Substitutions in a minibinder against a ferritin/DPS domain-containing protein

The target is a ferritin/DPS domain-containing protein from the Terrabacteria group.

Target sequence: MDNPHERAAIGRELAAVLHDLVALSLTGKQLHWMAVGPLSHSLHLQLDELVDSWRSMADTVAERAITIGHTVDGQPAAVAAGTELTPVTPTEIQDNVLIHEVTHRVAAVAERVRSRLHRVGEVDLVSQDVLIGVTRELEKQQWQLRVQSGTHR

Starting binder sequence: GRLTPEQIARKFQEYRLRSLDNLESTERGFRAHDALSAFASALLEAAPESEEAVRAQVEAYARYLEENPEDADPELRRLLREARRSL

Computed backbone of the complex, before any changes:
């Protein structure tokens, strides 16, 4: 199998993860602005921490792509074209509804990254390692959000 | 027989992936997986560089499991024994 062909395929997988993470960080900030209700102050702080985490993961994923020689484009137009994340309606959102909206989107991104890490692992274990780390952190966040919403009862 | 450093790193990465599928959703479960993840990642980084570096990582993780025996299932113990025999 052609080494440049394999590199391009892995780079495309990493780019797709990058686009979902950047979109998630933008959506998280949007939800941060929209939050109302008794938990809105704590959700503001929590969403800021989540957004920081997703941006850090995006940086790690982009750096891996660059290291294997793949050009990444994290600009708004590229993110919009590349992400499968669904937008939110930009209006006030109750804190309990917000938690479900974030949880759903974190879960969706985690599931897509999990699918990609299996394909990546056939070719590049180091890129798989990066994606396992992303998956693990997203699933930890998903669990924490579910406990907060009381769905873990 | 004996595993190369790269084969050792691969086996622990495969185990890490399987353990992610069965991750216990508790603080202890996530902390145990954090330790495994740090170890598996360090092995991937060390394996192309030196057998000594891989041995150091394996021995450090073995000490971690001695102090945290509940974090190891029989498969993890077998992998660790196999790795130590090879190094």
């Amino acid at each position: 199998m052609d080494n440049p062909h394999e590199r391009a395929a892995i780079g495309r997988e990493l780019a797709a993860v990058l686009h979902d993470l950047v979109a998630l960080s933008l959506t998280g900030k949007q939800l941060h602005w929209m939050a109302v209700g008794p938990l809105s102050h704590s959700l503001h702080l929590q969403l800021d921490e989540l957004v920081d985490s997703w941006r850090s993961m995006a940086d790690t994923v982009a750096e891996r792509a660059i290291t294997i020689g793949h050009t990444v484009d994290g600009q708004p137009a590229a993110v919009a074209a590349g992400t499968e994340l669904t937008p939110v309606t930009p209006t006030e959102i109750q804190d309990n509804v917000l938690i479900h909206e974030v949880t759903h989107r974190v879960a969706a991104v985690a599931e897509r990254v999990r699918s990609r890490l299996h394909r990546v692992g056939e070719v590049d274990l180091v890129s798989q390692d990066v994606l396992i780390g992303v998956t693990r952190e997203l699933e930890k966040q998903q669990w924490q959000l579910r406990v907060q919403s009381g769905t873990h009862r | 027989g004996r595993l190369t450093p790269e084969q050792i790193a691969r086996k622990f990465q495969e185990y890490r992936l399987r353990s992610l599928d069965n991750l216990e959703s508790t603080e202890r479960g996530f902390r145990a997986h954090d330790a495994l993840s740090a170890f598996a990642s360090a092995l991937l980084e060390a394996a192309p560089e030196s057998e000594e570096a891989v041995r150091a990582q394996v021995e450090a993780y073995a000490r971690y499991l001695e102090e945290n025996p509940e974090d190891a299932d029989p498969e993890l113990r077998r992998l660790l024994r196999e790795a130590r025999r090879s190094l």

No experiment stands behind the structures or binding outcomes described here; all are computed predictions.

The first mutant puts arginine in place of binder Gln13 and methionine in place of Thr26. In the template, meaning the best design so far, Gln13 on helix 1 grazes target Leu125, Gln128, Asp129 and Ile132, while Thr26 in the loop brushes target Trp143. The pair is predicted to impair binding severely. No reliable bound structure emerges, so the cause cannot be traced to either substitution.

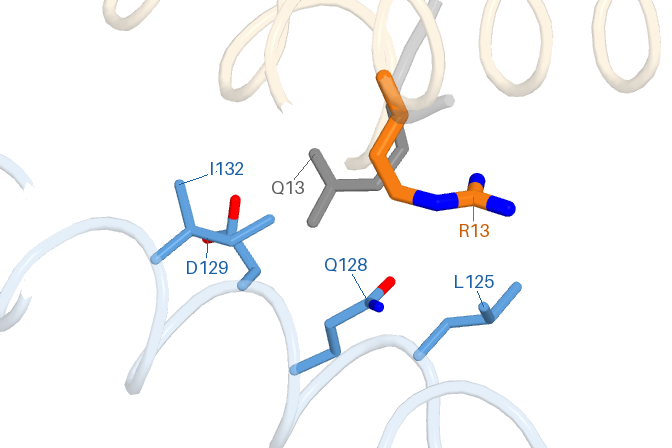
Arginine in place of Gln13 near target Leu125, Gln128, Asp129 and Ile132, with the old side chain gray, the new one orange and target residues blue. Throughout, dashed lines are the polar contacts of just the one model drawn; the discussion ignores those that don't recur across predictions.

Next come lysine in place of Arg10, which rests against target Leu125, and leucine in place of Ser41, which hydrogen-bonds from helix 2 to target Asp129. This mutant's predicted binding is far weaker than the template's, and its placement is uncertain. Leucine cannot hydrogen-bond to a carboxylate, which may matter, though the lysine could also contribute.

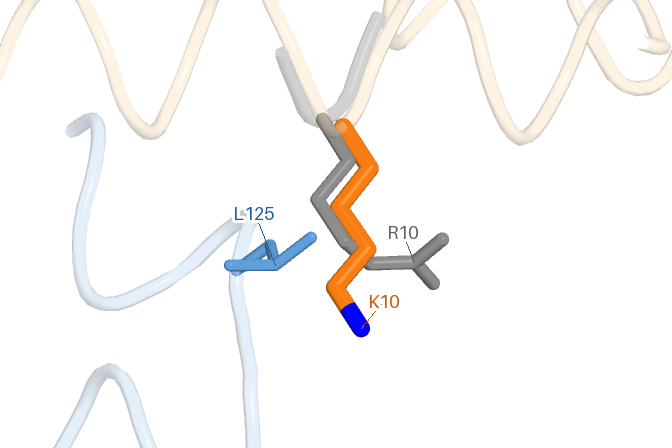
Lysine in place of Arg10, beside target Leu125.

Glutamine in place of Arg16 is paired with arginine in place of Ser41, the partner of target Asp129. Arg16, on helix 1, forms a salt bridge with that aspartate, touches target Ile132 and lies near the like charge of target Arg136. There is reason to expect binding that is neither stronger nor weaker, so the template stays. Gln16 keeps the Ile132 contact, Arg41 takes over the salt bridge, and binder Gln13 gains hydrogen bonds. Gains and losses may roughly cancel.

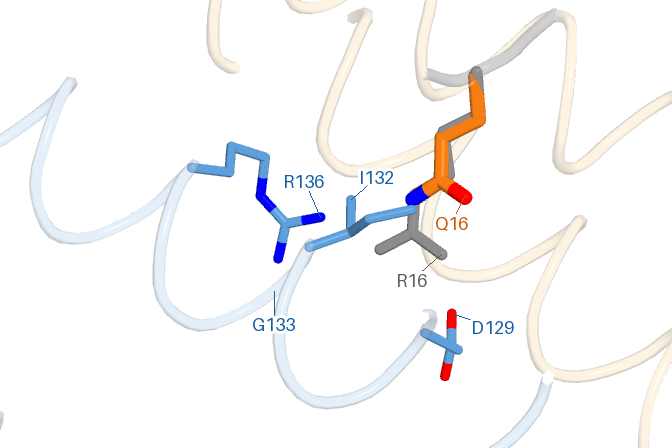
Glutamine in place of Arg16, with target Asp129, Ile132, Gly133 and Arg136.

Arginine in place of the lightly engaged Gln13 returns, now with glutamine in place of Ser25, a loop residue that lies against target Trp143 and hydrogen-bonds to it through the backbone. With these, the modelled association seems to deteriorate. Gln25 keeps both interactions. Arg13 settles against target Leu125, while binder Arg10 and Leu44 lose their hold there, suggesting that the long arginine displaces its neighbors.

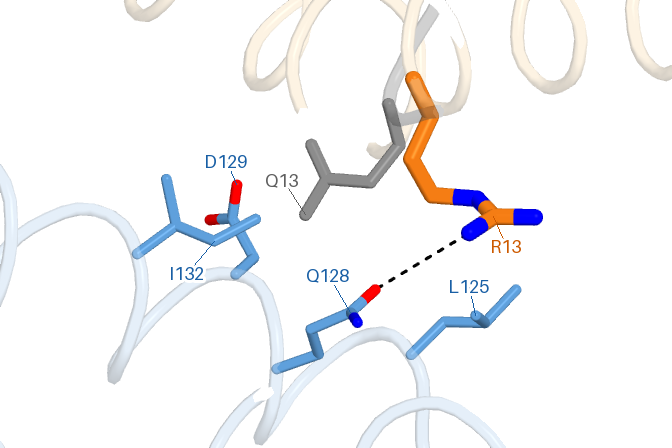
Arginine in place of Gln13, among target Leu125, Gln128, Asp129 and Ile132.

On helix 2, tyrosine goes in place of Phe30, which lies against target Lys140 and Trp143, and aspartate in place of Leu44, which meets target Leu125 and Asp129. With the template as the baseline, the pair sharply lowers predicted affinity and yields no dependable complex. A new carboxylate beside a leucine and another aspartate is a plausible cause, although the tyrosine is not tested separately.

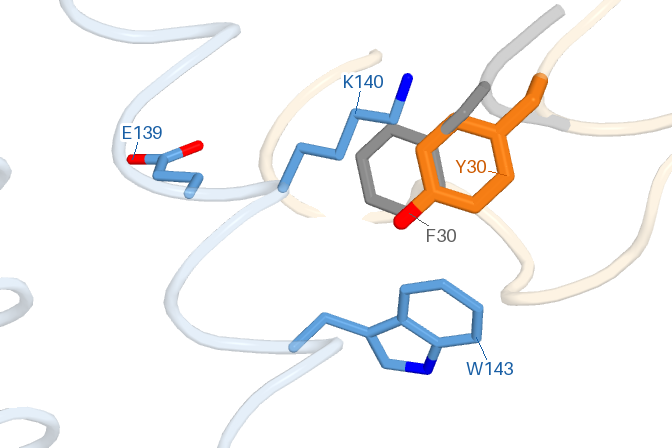
Tyrosine in place of Phe30, with target Glu139, Lys140 and Trp143.

Lysine in place of Leu17 changes a helix 1 residue nestled against target Leu117, His118 and Ile132. Its computed affinity, set against the template, comes out behind. Lysine still reaches Leu117 and His118 but loses Ile132, so a flexible, charged chain probably covers this largely nonpolar patch less well than a branched leucine.

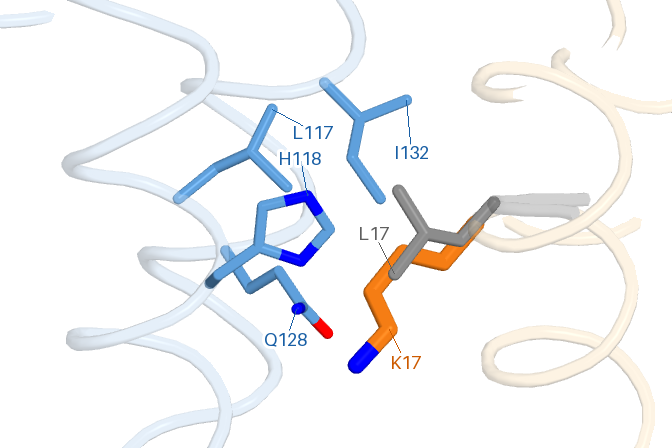
Lysine in place of Leu17, with target Leu117, His118, Gln128 and Ile132.

Another mutant has phenylalanine in place of that same Leu17 and aspartate in place of Phe30, the ring against target Lys140 and Trp143. The combination is expected to impair binding. Phe17 retains only target Leu117. Asp30 forms salt bridges with target Arg136 and Lys140, but its contact with Trp143 is gone, as is the loop's hydrogen bond. The new charge pairs apparently do not repay the lost packing.

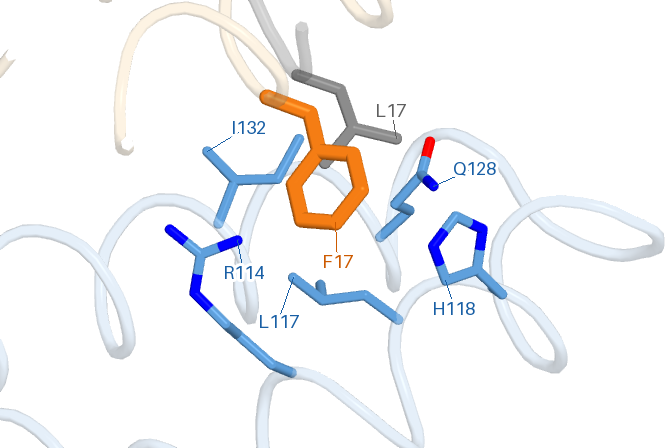
Phenylalanine in place of Leu17, with target Arg114, Leu117, His118, Gln128 and Ile132.

Proline in place of Ser25, beside target Trp143, comes with phenylalanine in place of His33, which leans from helix 2 on target Arg136. This mutant's predicted binding is stronger than the template's, and both substitutions are carried forward. Pro25 preserves the loop's interactions, while Phe33 touches target Ile132 as well as Arg136. Binder Leu20 also reaches Ile132, though a few contacts elsewhere lapse. Better burial of that isoleucine or a stiffer loop could explain the gain.

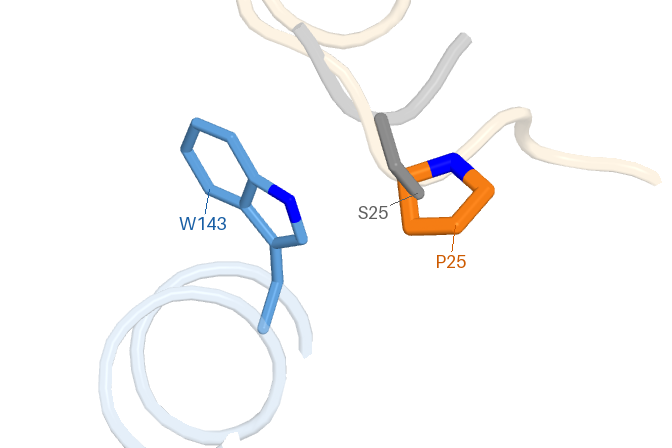
Proline in place of Ser25, beside target Trp143.

In the new template, Leu17 touches target Gln128 and Ile132, and Phe30 touches target Glu139, Lys140 and Trp143. Glutamine goes in place of Leu17 and aspartate in place of Phe30. There is reason to expect much weaker binding. The binder cannot be placed with confidence, plausibly because two separate hydrophobic anchors turn polar at once.

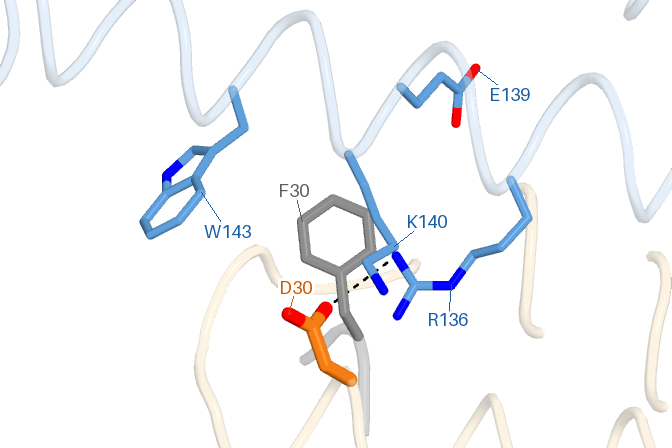
Aspartate in place of Phe30, with target Arg136, Glu139, Lys140 and Trp143.

Glutamate in place of Leu20 alters a helix 1 residue that sits against target Ile132 and Thr135 and makes a backbone hydrogen bond to target Arg114. With glutamate, the modelled association seems to deteriorate greatly, leaving no trustworthy bound arrangement. Despite the arginines nearby, this site probably needs a nonpolar side chain, since burying a carboxylate strips away its water.

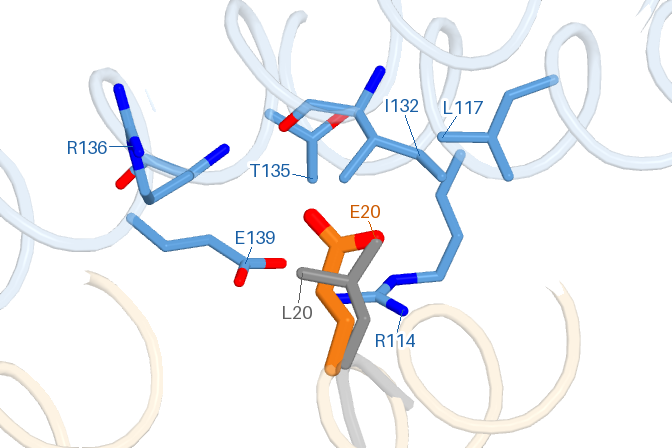
Glutamate in place of Leu20, with target Arg114, Leu117, Ile132, Thr135, Arg136 and Glu139.

Asparagine in place of Ser41 revisits the hydrogen bond to target Asp129. Relative to the template, it lowers predicted affinity. Asn41 still touches the aspartate but no longer hydrogen-bonds to it. Being polar is apparently not enough, as the donor must also sit at a suitable distance and angle.

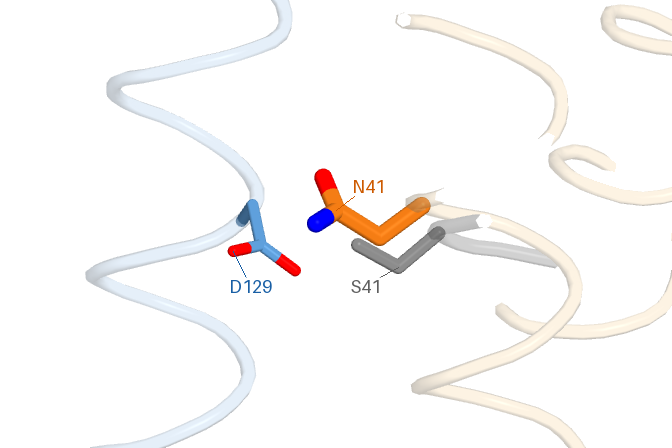
Asparagine in place of Ser41, beside target Asp129.

Alanine in place of Leu20 and glutamate in place of Phe33 change two residues that share target Ile132 and also touch target Thr135 and Arg136, respectively. The mutant's computed affinity comes out far behind the template's. There is no convincing complex to inspect, but uncovering Ile132 from both helices would plausibly cost more than glutamate could recover from Arg136.

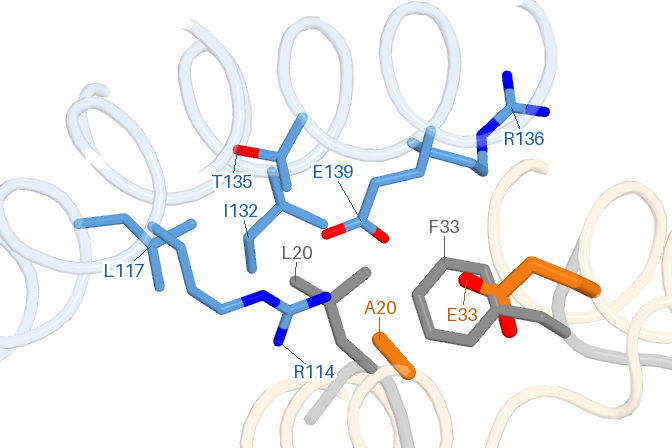
Alanine in place of Leu20 and glutamate in place of Phe33, with target residues including Ile132, Thr135 and Arg136.

Glutamine in place of Ala40 lengthens a helix 2 residue that has no consistent contact with the target. It is predicted to improve binding, and it joins the template. Gln40 itself only grazes target Asp129. Binder Gln13 gains a hydrogen bond to the backbone of target Leu125 and fits more closely against Leu125 and Gln128, while some packing elsewhere is lost. The effect may be indirect, and the contacts do not clearly explain it.

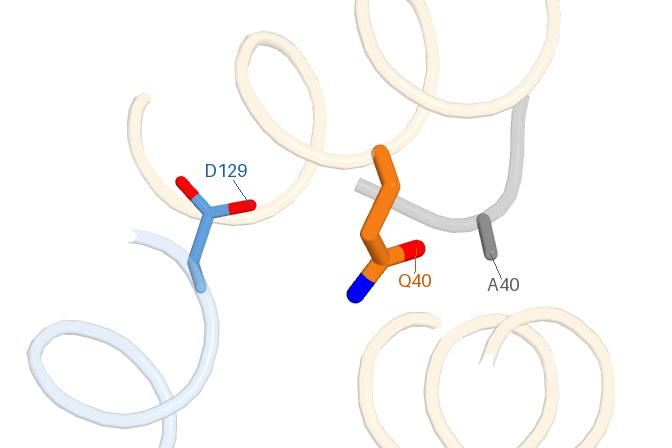
Glutamine in place of Ala40, near target Asp129.

Methionine now goes in place of both Phe33, which spans target Ile132 and Arg136, and Gln40, at the edge of target Asp129. Predicted binding for this mutant is far weaker than the template's. Met33 keeps Arg136 but loses Ile132, Met40 remains peripheral, and binder Gln13 lets go of target Gln128. A flexible chain may fill position 33 less well than a ring, though either substitution could be responsible.

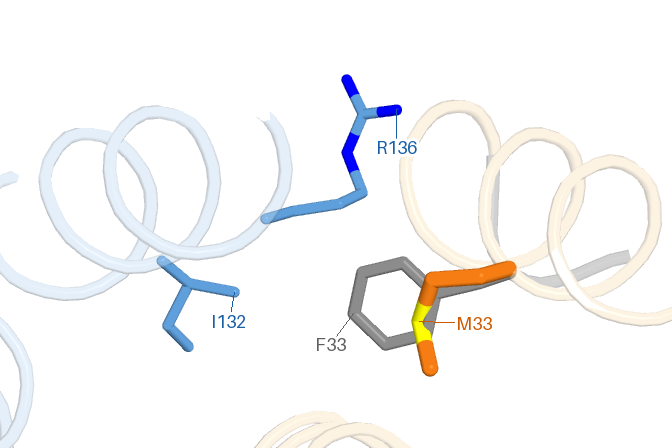
Methionine in place of Phe33, with target Ile132 and Arg136.

Leucine in place of Arg10, which rests on target Leu125, accompanies tryptophan in place of Phe33, over target Ile132 and Arg136. There is reason to expect that the pair makes binding much weaker. Trp33 keeps both partners, whereas Leu10 scarcely reaches Leu125 and binder Gln13 loses its packing against target Gln128. Shorter reach at position 10 or extra bulk at 33 may be the cause.

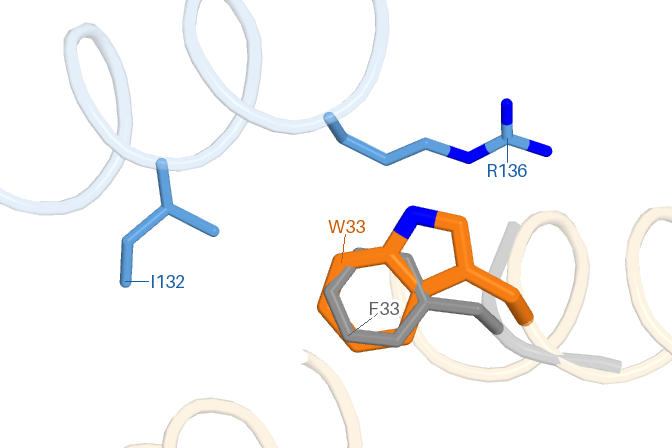
Tryptophan in place of Phe33, with target Ile132 and Arg136.

Glutamine in place of Arg16 is now combined with tryptophan in place of Pro25. Arg16 pairs with target Asp129 and touches Ile132, while Pro25 contacts only target Trp143. With these substitutions, the modelled association seems to improve, and both enter the template. Gln16 gives up the salt bridge but keeps Ile132. Trp25 retains the backbone hydrogen bond and spreads across target Glu139, Gln142, Trp143 and Arg146. The broad indole offers a likely explanation, though its effect is not separated from the glutamine's.

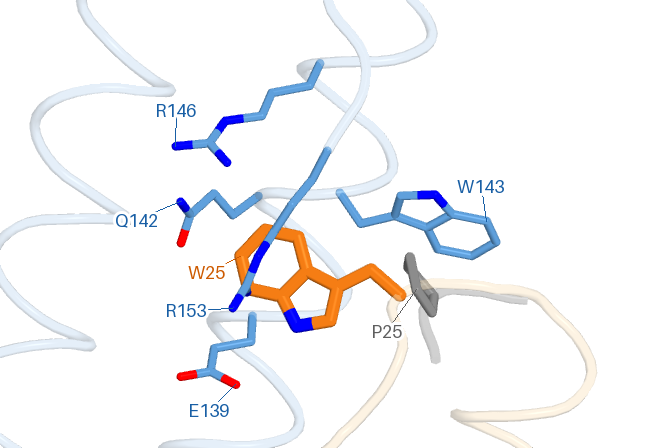
Tryptophan in place of Pro25, with target Glu139, Gln142, Trp143, Arg146 and Arg153.

Histidine goes in place of both Gln13 and Asp21 on helix 1. Gln13 hydrogen-bonds to target Gln128 and the Leu125 backbone, and Asp21 forms a salt bridge with target Arg114. Set against the template, predicted affinity comes out behind. His13 keeps the bond to Gln128 but loses the backbone bond and the contact with target Ile132, while His21 only skims Arg114. Losses at either position could account for the decline.

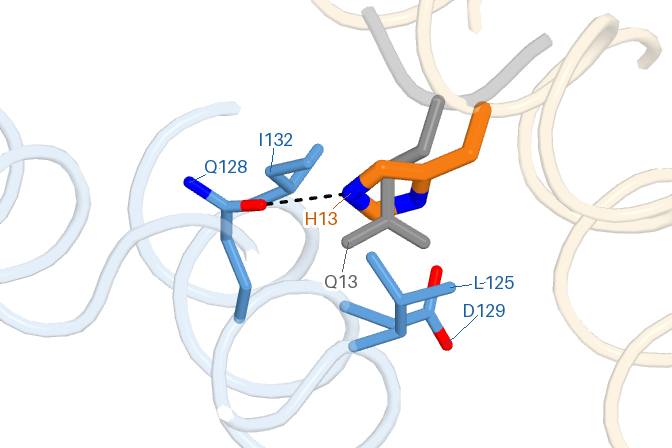
Histidine in place of Gln13, with target Leu125, Gln128, Asp129 and Ile132.

The best design overall carries glutamine in place of Arg16, tryptophan in place of Ser25, phenylalanine in place of His33 and glutamine in place of Ala40. It is predicted to bind far better than the starting binder, and its interface is modelled with confidence.

Final binder sequence: GRLTPEQIARKFQEYQLRSLDNLEWTERGFRAFDALSAFQSALLEAAPESEEAVRAQVEAYARYLEENPEDADPELRRLLREARRSL

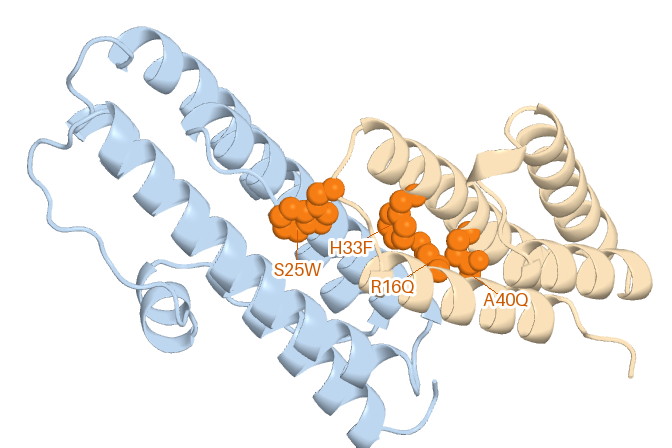
The final complex, with the target pale blue, the binder pale orange and the side chains that differ from the start as orange spheres.

The predictions favor a binder that surrounds target Ile132 with nonpolar side chains, namely leucines at 17 and 20 and phenylalanine at 33, with Gln16 alongside. Around target Trp143 they favor broad aromatic surfaces, supplied by tryptophan at 25 and phenylalanine at 30. At the other end of the site, binder Arg10 and Leu44 cover target Leu125.

The favored polar residues have specific partners. Binder Gln13 bonds to target Gln128 and the Leu125 backbone, Ser41 to target Asp129, and Asp21 and Asp34 to target Arg114 and Arg136, respectively. Glutamine is preferred to alanine at 40 despite little direct contact.

The clearest things to avoid, each tested alone, are lysine at 17, glutamate at 20 and asparagine at 41. Paired substitutions also argue, less directly, against acidic residues at 30, 33 or 44, against methionine or tryptophan at 33, and against replacing Arg10 or Gln13. Although this target surface is rich in charges, the predictions favor keeping hydrophobic packing over trading it for new salt bridges.